Designing a nanobody against oxalate decarboxylase OxdD

The target is oxalate decarboxylase OxdD from Bacillota, possibly a single domain of it: MKTERVENMCGGEGHVIIKHILGETELNGKCGLYAEVTLEPGCTLGYHEHHGESETYYILSGEGMYDDNGNSRAVKAGDVTYTPDNCGHGLLNTGLEDLVFMALIIKE

The starting nanobody, numbered sequentially along its chain, is: QVQLVESGGGLVQAGGTLKLSCAASGSISDLVFMAWYRQAPGKQRELVASIVSDGSTNYADSVKGRFTISKDNAENTLYLRMNSLKPEDTAVYYCKAYRLLVRQFRSYWGQGTQVTVSS

Here is the predicted structure of the unmutated complex.
């Protein structure tokens, strides 16, 4: 399993920590990503759009403000988000603890 | 553009009370999240308390029960009421706001206000 630290991901503030659960071989061209993602307090995963794919977040712990295709709403542990093809999203950690979520990209 | 101006800091004895203010101006209709941070000498800036646009709040464990964050929407002013102050609360306190600008969360900082708690 490979862990990355990405600064200013998708134009966001701070950094994003990505722990890849599956590598390229296991994803087998069917998924773009299956990872555990961590945002430290005040960090953002910048807004970005998906084309030819969808992305699901499953929030494991913490809380945040989620931008759902231009509409913001709160998210917390247990919540699931889904971004369909040709839509975008972003996420801000609004809590005092790490915001940890699973991210899954499914390709068309 | 968002401007944040803090006030209300000062010198206070342990056990005392202060109320910090952060006046927000500019393009403020799309603010989604506001917070107080503090930075003690030689330490990293840390989140103290926050308030989301839906009114929900969060507090660091070190200040729970002593500090209260609130926002006056008519005056566009964020407050931090600090009771039972301790020398450990000595720091520069900063206001931070997040704006959702063109589908990106963007943050803005104030200049800070000094709080000094004497024993």
């Amino acid at each position: 399993m490979k862990t990355e630290r990405v600064e200013n991901m998708c134009g966001g503030e701070g950094h994003v920590i990505i722990k890849h659960i599956l590598g390229e071989t296991e994803l087998n061209g069917k998924c773009g990503l299956y990872a555990e993602v961590t945002l430290e307090p005040g960090c953002t995963l910048g807004y970005h759009e998906h084309h030819g794919e969808s992305e699901t977040y499953y929030i494991l712990s913490g809380e945040g403000m989620y931008d759902d295709n231009g509409n913001s709403r709160a998210v917390k542990a247990g919540d699931v988000t889904y971004t369909p093809d040709n839509c975008g999203h972003g996420l801000l950690n609004t809590g005092l603890e790490d915001l940890v979520f699973m991210a899954l990209i499914i390709k068309e | 553009q968002v401007q944040l101006v803090e006030s209300g800091g000062g010198l206070v004895q342990a056990g005392g009370t202060l109320k910090l203010s952060c006046a927000a101006s500019g393009s403020i209709s799309d603010l989604v999240f506001m917070a107080w941070y503090r930075q003690a000498p030689g330490k990293q800036r840390e989140l103290v308390a926050s308030i989301v646009s839906d009114g929900s709040t969060n507090y660091a464990d070190s200040v729970k029960g002593r500090f209260t964050i609130s926002k006056d929407n008519a005056e566009n002013t964020l407050y931090l009421r600090m009771n039972s102050l301790k020398p450990e609360d000595t720091a520069v306190y900063y206001c931070k706001a997040y704006r959702l600008l063109v589908r990106q969360f963007r943050s803005y900082w104030g200049q800070g206000t000094q709080v000094t708690v004497s024993s």

Nothing here is measured; every structure and every effect on binding is a prediction.

We begin with the binder carrying valine 52 to isoleucine, which is predicted to match the starting design. Val52, in CDR2, rests against the target's Thr94. The longer isoleucine keeps that contact and also reaches Met65, but the added contact brings no clear benefit, so the starting sequence remains our working design.

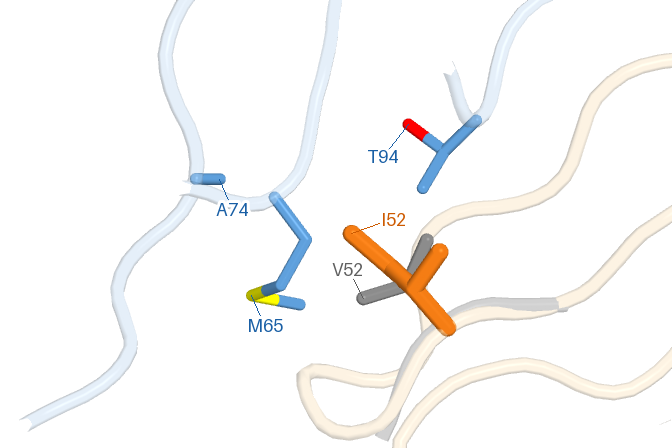
Valine 52 to isoleucine near target Met65, Ala74 and Thr94, with the old side chain gray, the new one orange and the target's residues blue. Here and below, any dashes link polar atoms that lie close in one sampled model; the text goes by what most predictions agree on, which may be fewer bonds.

The variant with glutamine 104 to arginine and arginine 106 to tyrosine looks like a worse binder in the prediction. In CDR3, Gln104 hydrogen-bonds to the target's backbone at Cys10 and Tyr47, and Arg106 does so at Gly11. The variant cannot be placed reliably on the target. Disturbing those bonds may be the cause, though we cannot yet separate the two changes.

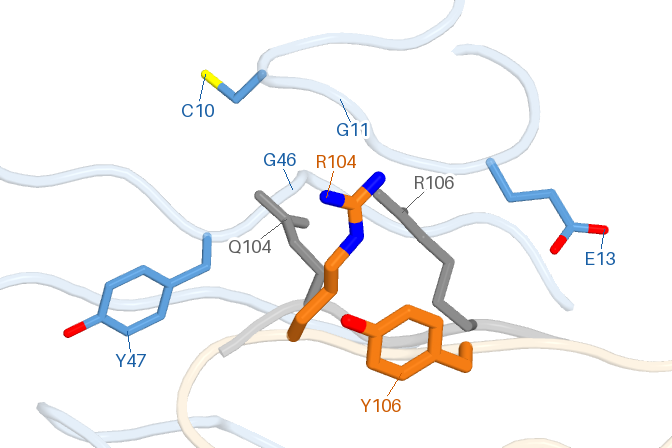
Glutamine 104 to arginine and arginine 106 to tyrosine, with target Cys10, Gly11, Glu13, Gly46 and Tyr47.

The binder with leucine 100 to phenylalanine is a stronger predicted hit than the working design. Leu100, in CDR3, lies against only Asp67 of the target, whereas the ring also covers Gly70, Asn71 and Ser72. A broad, flat side chain seems to suit this patch. Elsewhere, the binder's Lys96 gains a salt bridge to target Glu13 and a hydrogen bond to the Gly42 backbone, while its Asn58 and Gln104 lose contacts. We carry Phe100 forward.

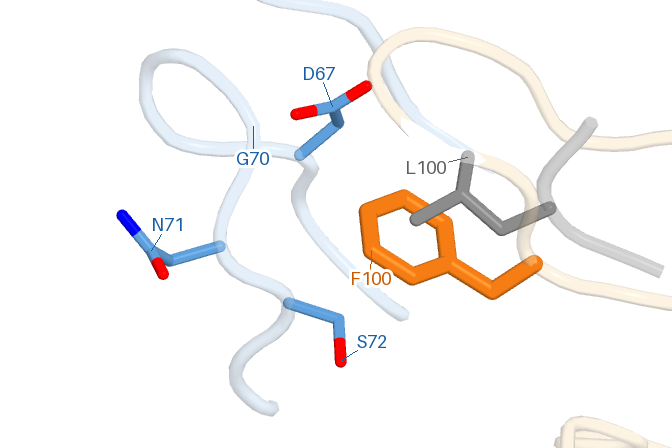
Leucine 100 to phenylalanine, with target Asp67, Gly70, Asn71 and Ser72.

Changing serine 50 to histidine and arginine 103 to isoleucine yields a far looser binder by prediction. In the working design, Ser50 in CDR2 hydrogen-bonds to the backbone of target Thr94. Arg103 in CDR3 lies against Tyr47, hydrogen-bonds to it and forms a salt bridge with Glu49. No dependable binding arrangement emerges for the variant. Histidine may crowd the serine's site, and isoleucine has neither the reach nor the charge of arginine, so either could be responsible.

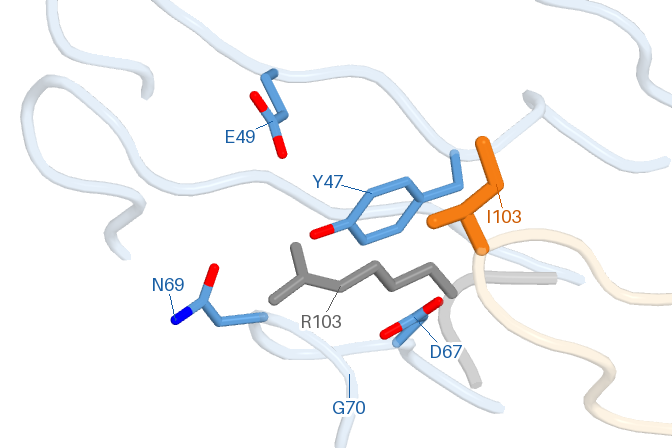
Arginine 103 to isoleucine, with target Tyr47, Glu49, Asp67, Asn69 and Gly70.

Now take the binder carrying tyrosine 59 to phenylalanine, tyrosine 98 to histidine and phenylalanine 100 to asparagine, which is expected to underperform the working design badly. Tyr59 in CDR2 only grazes target Leu96. Tyr98 in CDR3, however, hydrogen-bonds to Glu13 and the Gly42 backbone and leans on Thr44 and Leu92. The variant's position on the target is uncertain. Shrinking the side chains at both 98 and 100 plausibly removes too much contact surface.

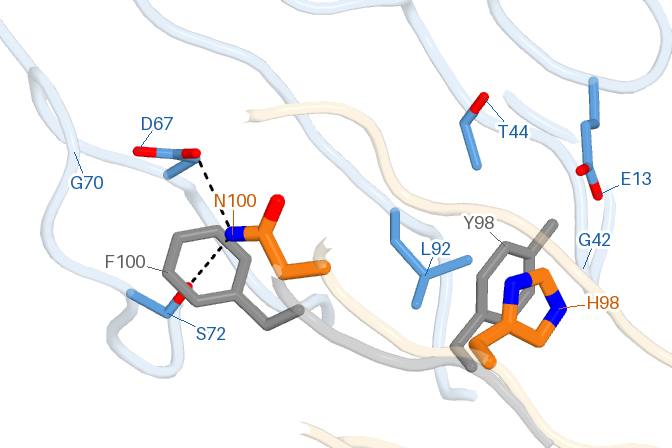
Tyrosine 98 to histidine and phenylalanine 100 to asparagine, with target Glu13, Gly42, Thr44, Asp67, Ser72 and Leu92.

The variant with aspartate 54 to asparagine, tyrosine 98 to tryptophan and phenylalanine 105 to isoleucine is modelled as neither better nor worse. Asn54 in CDR2 merely brushes target Ala74. Trp98 sits against Gly42 and Leu92 without the tyrosine's hydrogen bonds. In CDR3, Phe105 contacts Met65, Asp67, Leu91 and Leu92, but isoleucine there meets only Gly90. The binder's Phe100 picks up Met65 and Leu92, which may compensate. We keep the working design.

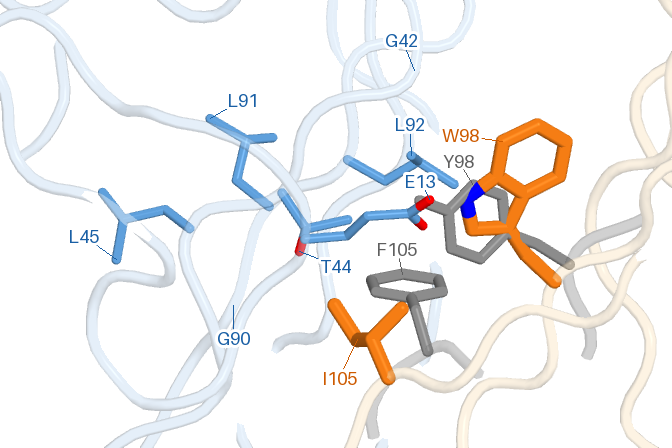
Phenylalanine 105 to isoleucine and tyrosine 98 to tryptophan, with target Glu13, Gly42, Thr44, Gly90, Leu91 and Leu92.

The binder with phenylalanine 33 to proline is a much weaker predicted hit. Phe33, in CDR1, lies across the target's Leu92 and Thr94, and with proline no convincing complex forms. Since this is a lone change, we can pin the loss on it. Proline removes the aromatic face and a backbone hydrogen-bond donor, so it probably costs contact and may distort the nanobody too.

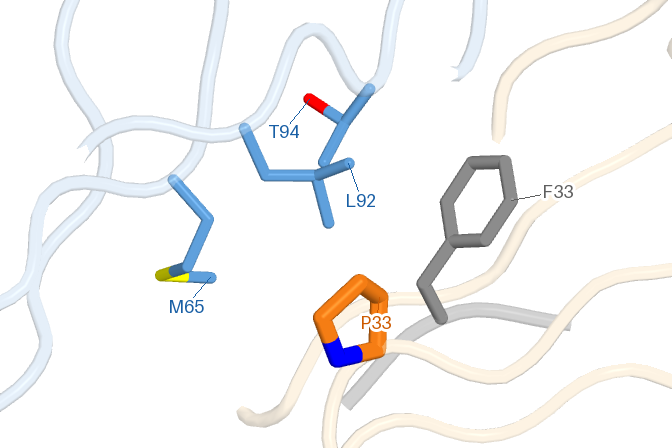
Phenylalanine 33 to proline, with target Met65, Leu92 and Thr94.

Tyrosine 98 to phenylalanine and arginine 103 to glutamate, applied together, are computed to yield a far looser binder. Again there is no trustworthy arrangement to inspect. The first change removes the hydroxyl that bonds to target Glu13 and Gly42. The second puts a negative charge where arginine pairs with Glu49, with Asp67 also nearby. Repulsion is a reasonable suspicion, though this variant does not isolate it.

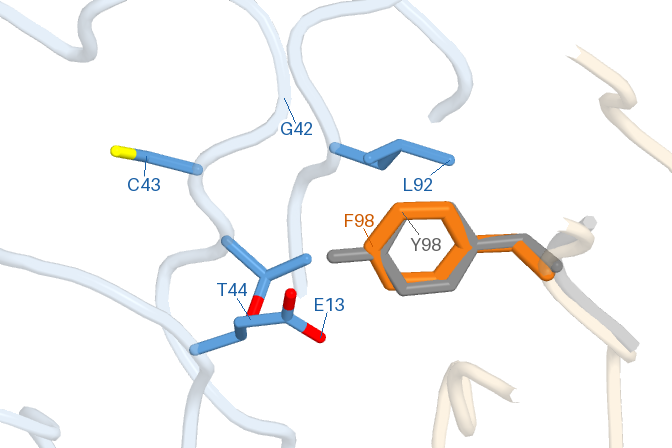
Tyrosine 98 to phenylalanine, with target Glu13, Gly42, Cys43, Thr44 and Leu92.

Here is the binder carrying valine 52 to isoleucine and glutamine 104 to arginine, which is predicted to underperform the working design. Ile52 again adds target Met65 to its contact with Thr94, while residue 104 only skims Asp67 before and after. The contacts do not explain the drop. Because Ile52 alone was neutral earlier, and both variants with Arg104 fare worse, suspicion falls on the arginine.

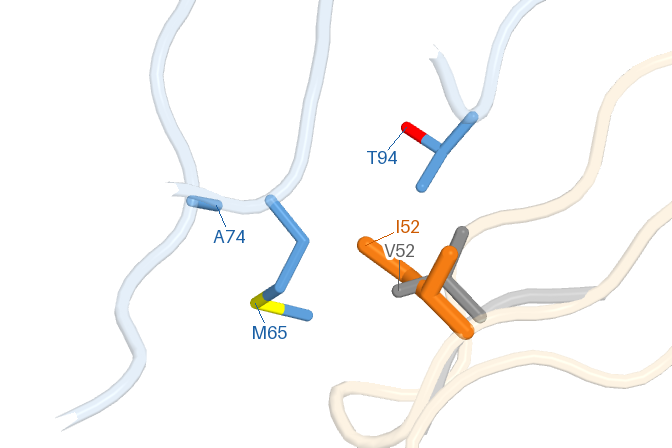
Valine 52 to isoleucine, with target Met65, Ala74 and Thr94.

The variant with lysine 96 to arginine and phenylalanine 100 to histidine looks like a better binder in the model. Arg96, at the base of CDR3, keeps the salt bridge to target Glu13 but not the bond to Gly42. His100 covers less than phenylalanine, staying against Asp67 and Ser72, yet it adds a hydrogen bond to Asp67. The binder's Gln104 also recovers its backbone bonds to Cys10 and Tyr47. These polar contacts may outweigh the lost coverage, though neither change can claim the credit alone. Both enter the working design.

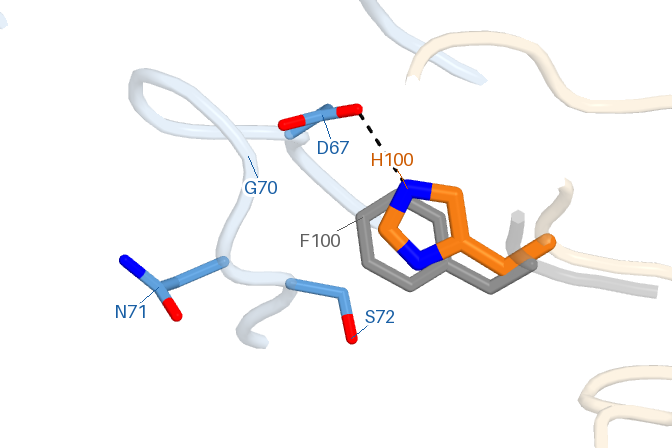
Phenylalanine 100 to histidine, with target Asp67, Gly70, Asn71 and Ser72.

The binder with phenylalanine 33 to methionine and serine 107 to phenylalanine is predicted to be a far weaker hit. Ser107 in CDR3 holds the target's Glu13 through both its backbone and its side chain. Phenylalanine cannot supply that hydroxyl and needs much more room, while methionine at 33 gives up the ring over Leu92 and Thr94. Either might explain why the variant finds no settled position.

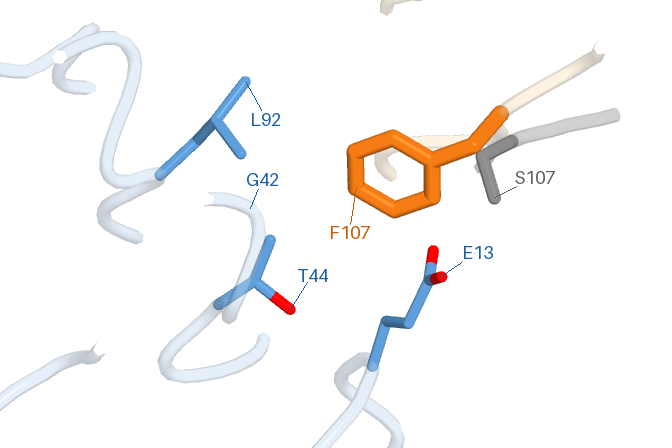
Serine 107 to phenylalanine, with target Glu13, Gly42, Thr44 and Leu92.

Changing tyrosine 98 to phenylalanine, histidine 100 to phenylalanine and arginine 103 to tyrosine yields a tighter predicted binder. Phe98 loses the hydrogen bond to the backbone of target Gly42 and rests on Thr44 and Leu92, while the binder's Arg96 takes up a bond to that backbone. Phe100 once more spreads across Asp67, Gly70, Asn71 and Ser72. Tyr103 stays against Tyr47 without the arginine's hydrogen bond or salt bridge. As a group, then, aromatic contacts seem able to replace several polar ones, and we keep all three changes. Phe98 being tolerated here also points to Glu103 as the likelier problem in their earlier pairing.

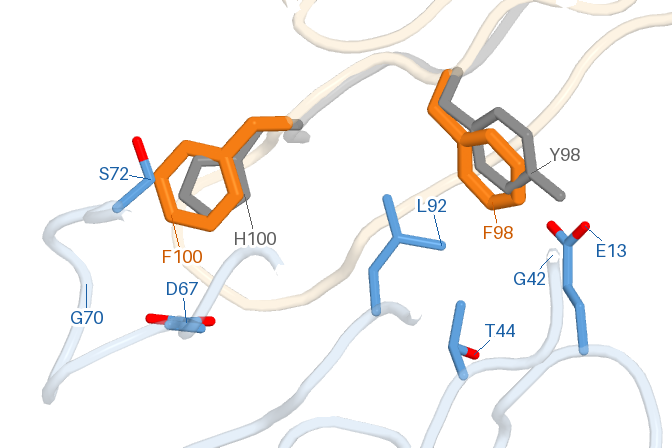
Histidine 100 to phenylalanine and tyrosine 98 to phenylalanine, with target Gly42, Thr44, Asp67, Gly70, Ser72 and Leu92.

Next comes the binder carrying serine 50 to lysine, tyrosine 103 to isoleucine and phenylalanine 105 to tyrosine, which is expected to fall far short of the working design. No reliable complex is obtained. Lysine replaces the small residue bonded to target Thr94, isoleucine removes the ring against Tyr47, and tyrosine brings a hydroxyl into the largely hydrophobic site by Met65, Leu91 and Leu92. As before, a larger residue at 50 comes together with Ile103, so we cannot tell their effects apart.

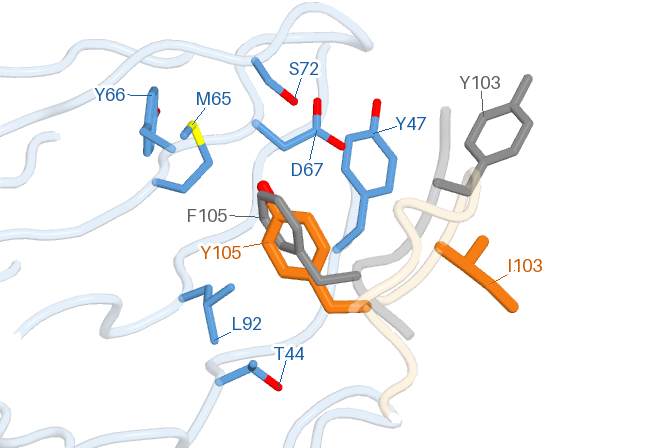
Phenylalanine 105 to tyrosine and tyrosine 103 to isoleucine, with target Tyr47, Met65, Tyr66, Asp67 and Leu92.

The variant with valine 32 to leucine, valine 52 to isoleucine and phenylalanine 105 to leucine looks like a much worse binder by prediction. Val32 in CDR1 hardly reaches target Met65, and Val52 sits on Thr94, so Phe105 has the most contact to lose. Its replacement may be why the variant cannot be placed with confidence. Remember, though, that isoleucine at 105 was tolerated in another combination, so the need for a ring may depend on its neighbours.

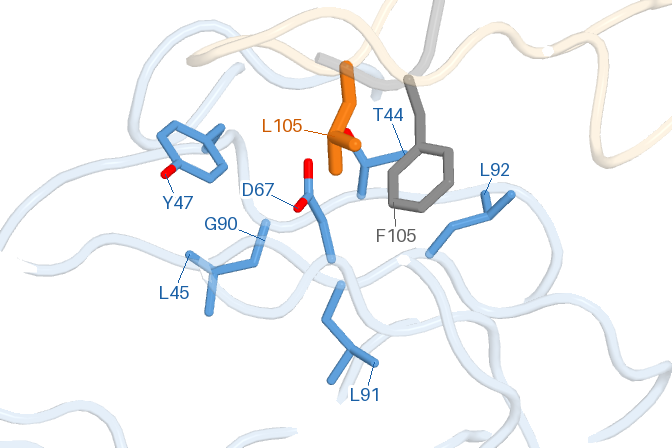
Phenylalanine 105 to leucine, with target Thr44, Tyr47, Asp67, Gly90, Leu91 and Leu92.

The binder with leucine 31 to isoleucine and phenylalanine 33 to histidine is a comparable predicted hit. Residue 31 in CDR1 has no lasting contact with the target in either form. His33 lies on Leu92 and Thr94 just as phenylalanine does, which suggests that a flat ring matters more here than hydrophobicity. The working design stays as it is.

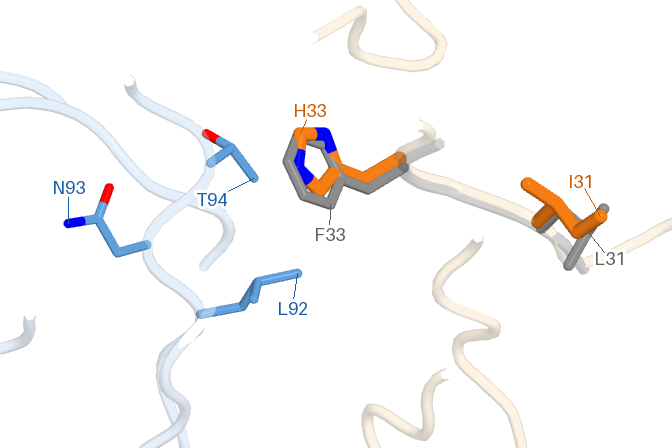
Phenylalanine 33 to histidine and leucine 31 to isoleucine, with target Leu92, Asn93 and Thr94.

Valine 102 to tyrosine and arginine 106 to tyrosine, applied together in CDR3, yield a binder predicted to be equivalent to the working design. Val102 brushes target Asp67 and Gly70, and its replacement makes no consistent contact. Residue 106 only grazes Glu13 either way. Both positions appear peripheral in this design, and we keep neither change. The tolerance of Tyr106 adds to our suspicion of its earlier partner, Arg104.

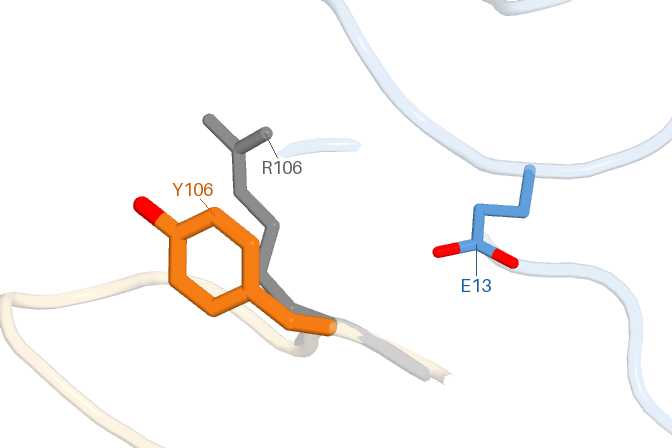
Arginine 106 to tyrosine, with target Glu13.

Consider now the binder carrying phenylalanine 33 to histidine, asparagine 58 to glycine and leucine 101 to isoleucine, which is predicted to outperform the working design. His33 preserves the contacts with target Leu92 and Thr94. Gly58 in CDR2 gives up most of the asparagine's contact with Leu96, and residue 101 in CDR3 has no regular partner before or after. The binder's Phe98 trades Thr44 for Gly42, but it does so in the preceding neutral variant too. The contacts leave this gain unexplained. All three changes go forward.

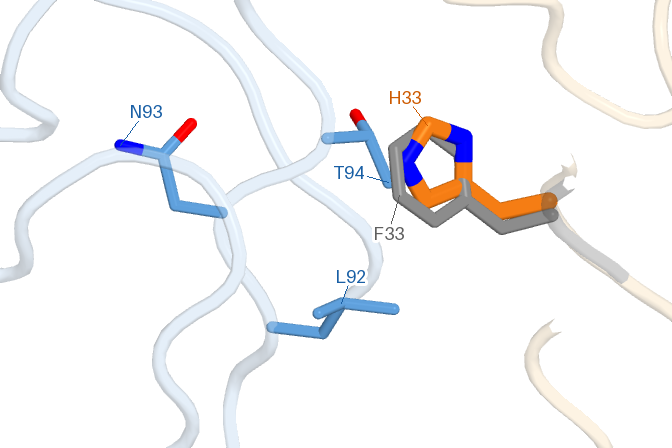
Phenylalanine 33 to histidine, with target Leu92, Asn93 and Thr94.

The arginine 106 to isoleucine variant looks neither better nor worse in the prediction. Both side chains only skim the target's Glu13, and the binder's Phe105 gains a contact with Tyr66 to no clear effect. The positive charge at 106 seems dispensable here, despite the nearby acid. We leave the working design unchanged.

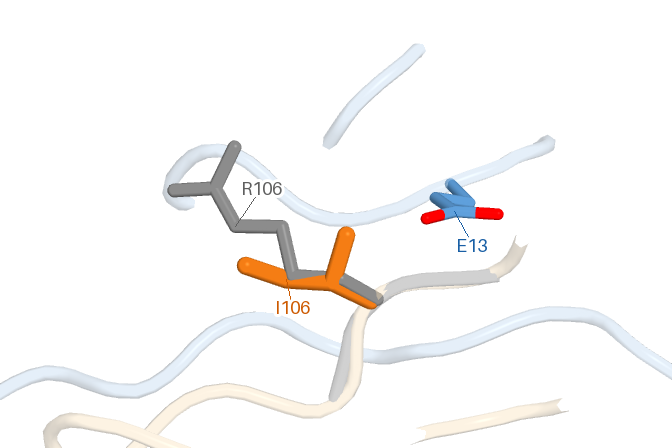
Arginine 106 to isoleucine, with target Glu13.

The binder with aspartate 30 to alanine, valine 52 to isoleucine and arginine 96 to lysine is a far weaker predicted hit. Residue 30 in CDR1 makes no steady contact, and Ile52 stays on target Thr94. Lys96 keeps the salt bridge to Glu13 but loses the bond to the Gly42 backbone. The binder's Ser107 also loses its backbone bond to Glu13, and its His33 leaves Leu92, though it gains a bond to the Thr94 backbone. Arginine's broader head may support this network better, but lysine served in earlier designs and the other changes could contribute.

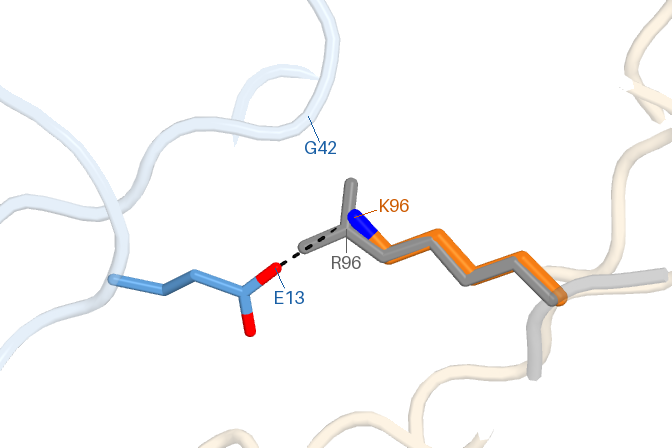
Arginine 96 to lysine, with target Glu13 and Gly42.

The best design overall is therefore the working design with His33, Gly58, Arg96, Phe98, Phe100, Ile101 and Tyr103. It has a confidently modelled interface and is predicted to bind far better than the start. Its sequence is: QVQLVESGGGLVQAGGTLKLSCAASGSISDLVHMAWYRQAPGKQRELVASIVSDGSTGYADSVKGRFTISKDNAENTLYLRMNSLKPEDTAVYYCRAFRFIVYQFRSYWGQGTQVTVSS

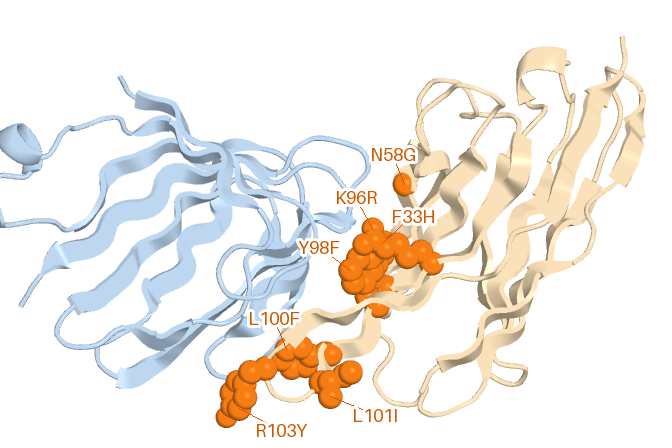
The final complex, with the target pale blue, the binder pale orange and the side chains that differ from the start as orange spheres.

So what does this target want from a binder? The predictions favor aromatic rings in CDR3: Phe98 against the target's Gly42 and Leu92, Phe100 across Asp67 and Gly70 to Ser72, Tyr103 against Tyr47, Asn69 and Gly70, and Phe105 among Met65, Asp67, Leu91 and Leu92. Phe100 is the only gain traced to a single change, and histidine also serves there. Binder position 33 likewise suits a ring, histidine or phenylalanine, over target Leu92 and Thr94.

Around these rings, the predictions favor a few polar anchors, with Arg96 and Ser107 holding target Glu13, Arg96 also bonding to the Gly42 backbone, and the small Ser50 bonding to the Thr94 backbone. The binder's Val52 supports the contact with Thr94, and its framework Leu47 rests on target Pro41 and Leu96. Binder positions 31, 102 and 106 look tolerant.

The predictions argue against proline at 33 and probably arginine at 104, and isoleucine at 52 shows no benefit. More tentatively, since these changes were only tried alongside others, they discourage bulky residues at 50 or 107, isoleucine or glutamate at 103, leucine or tyrosine at 105, and shrinking 98 and 100 together.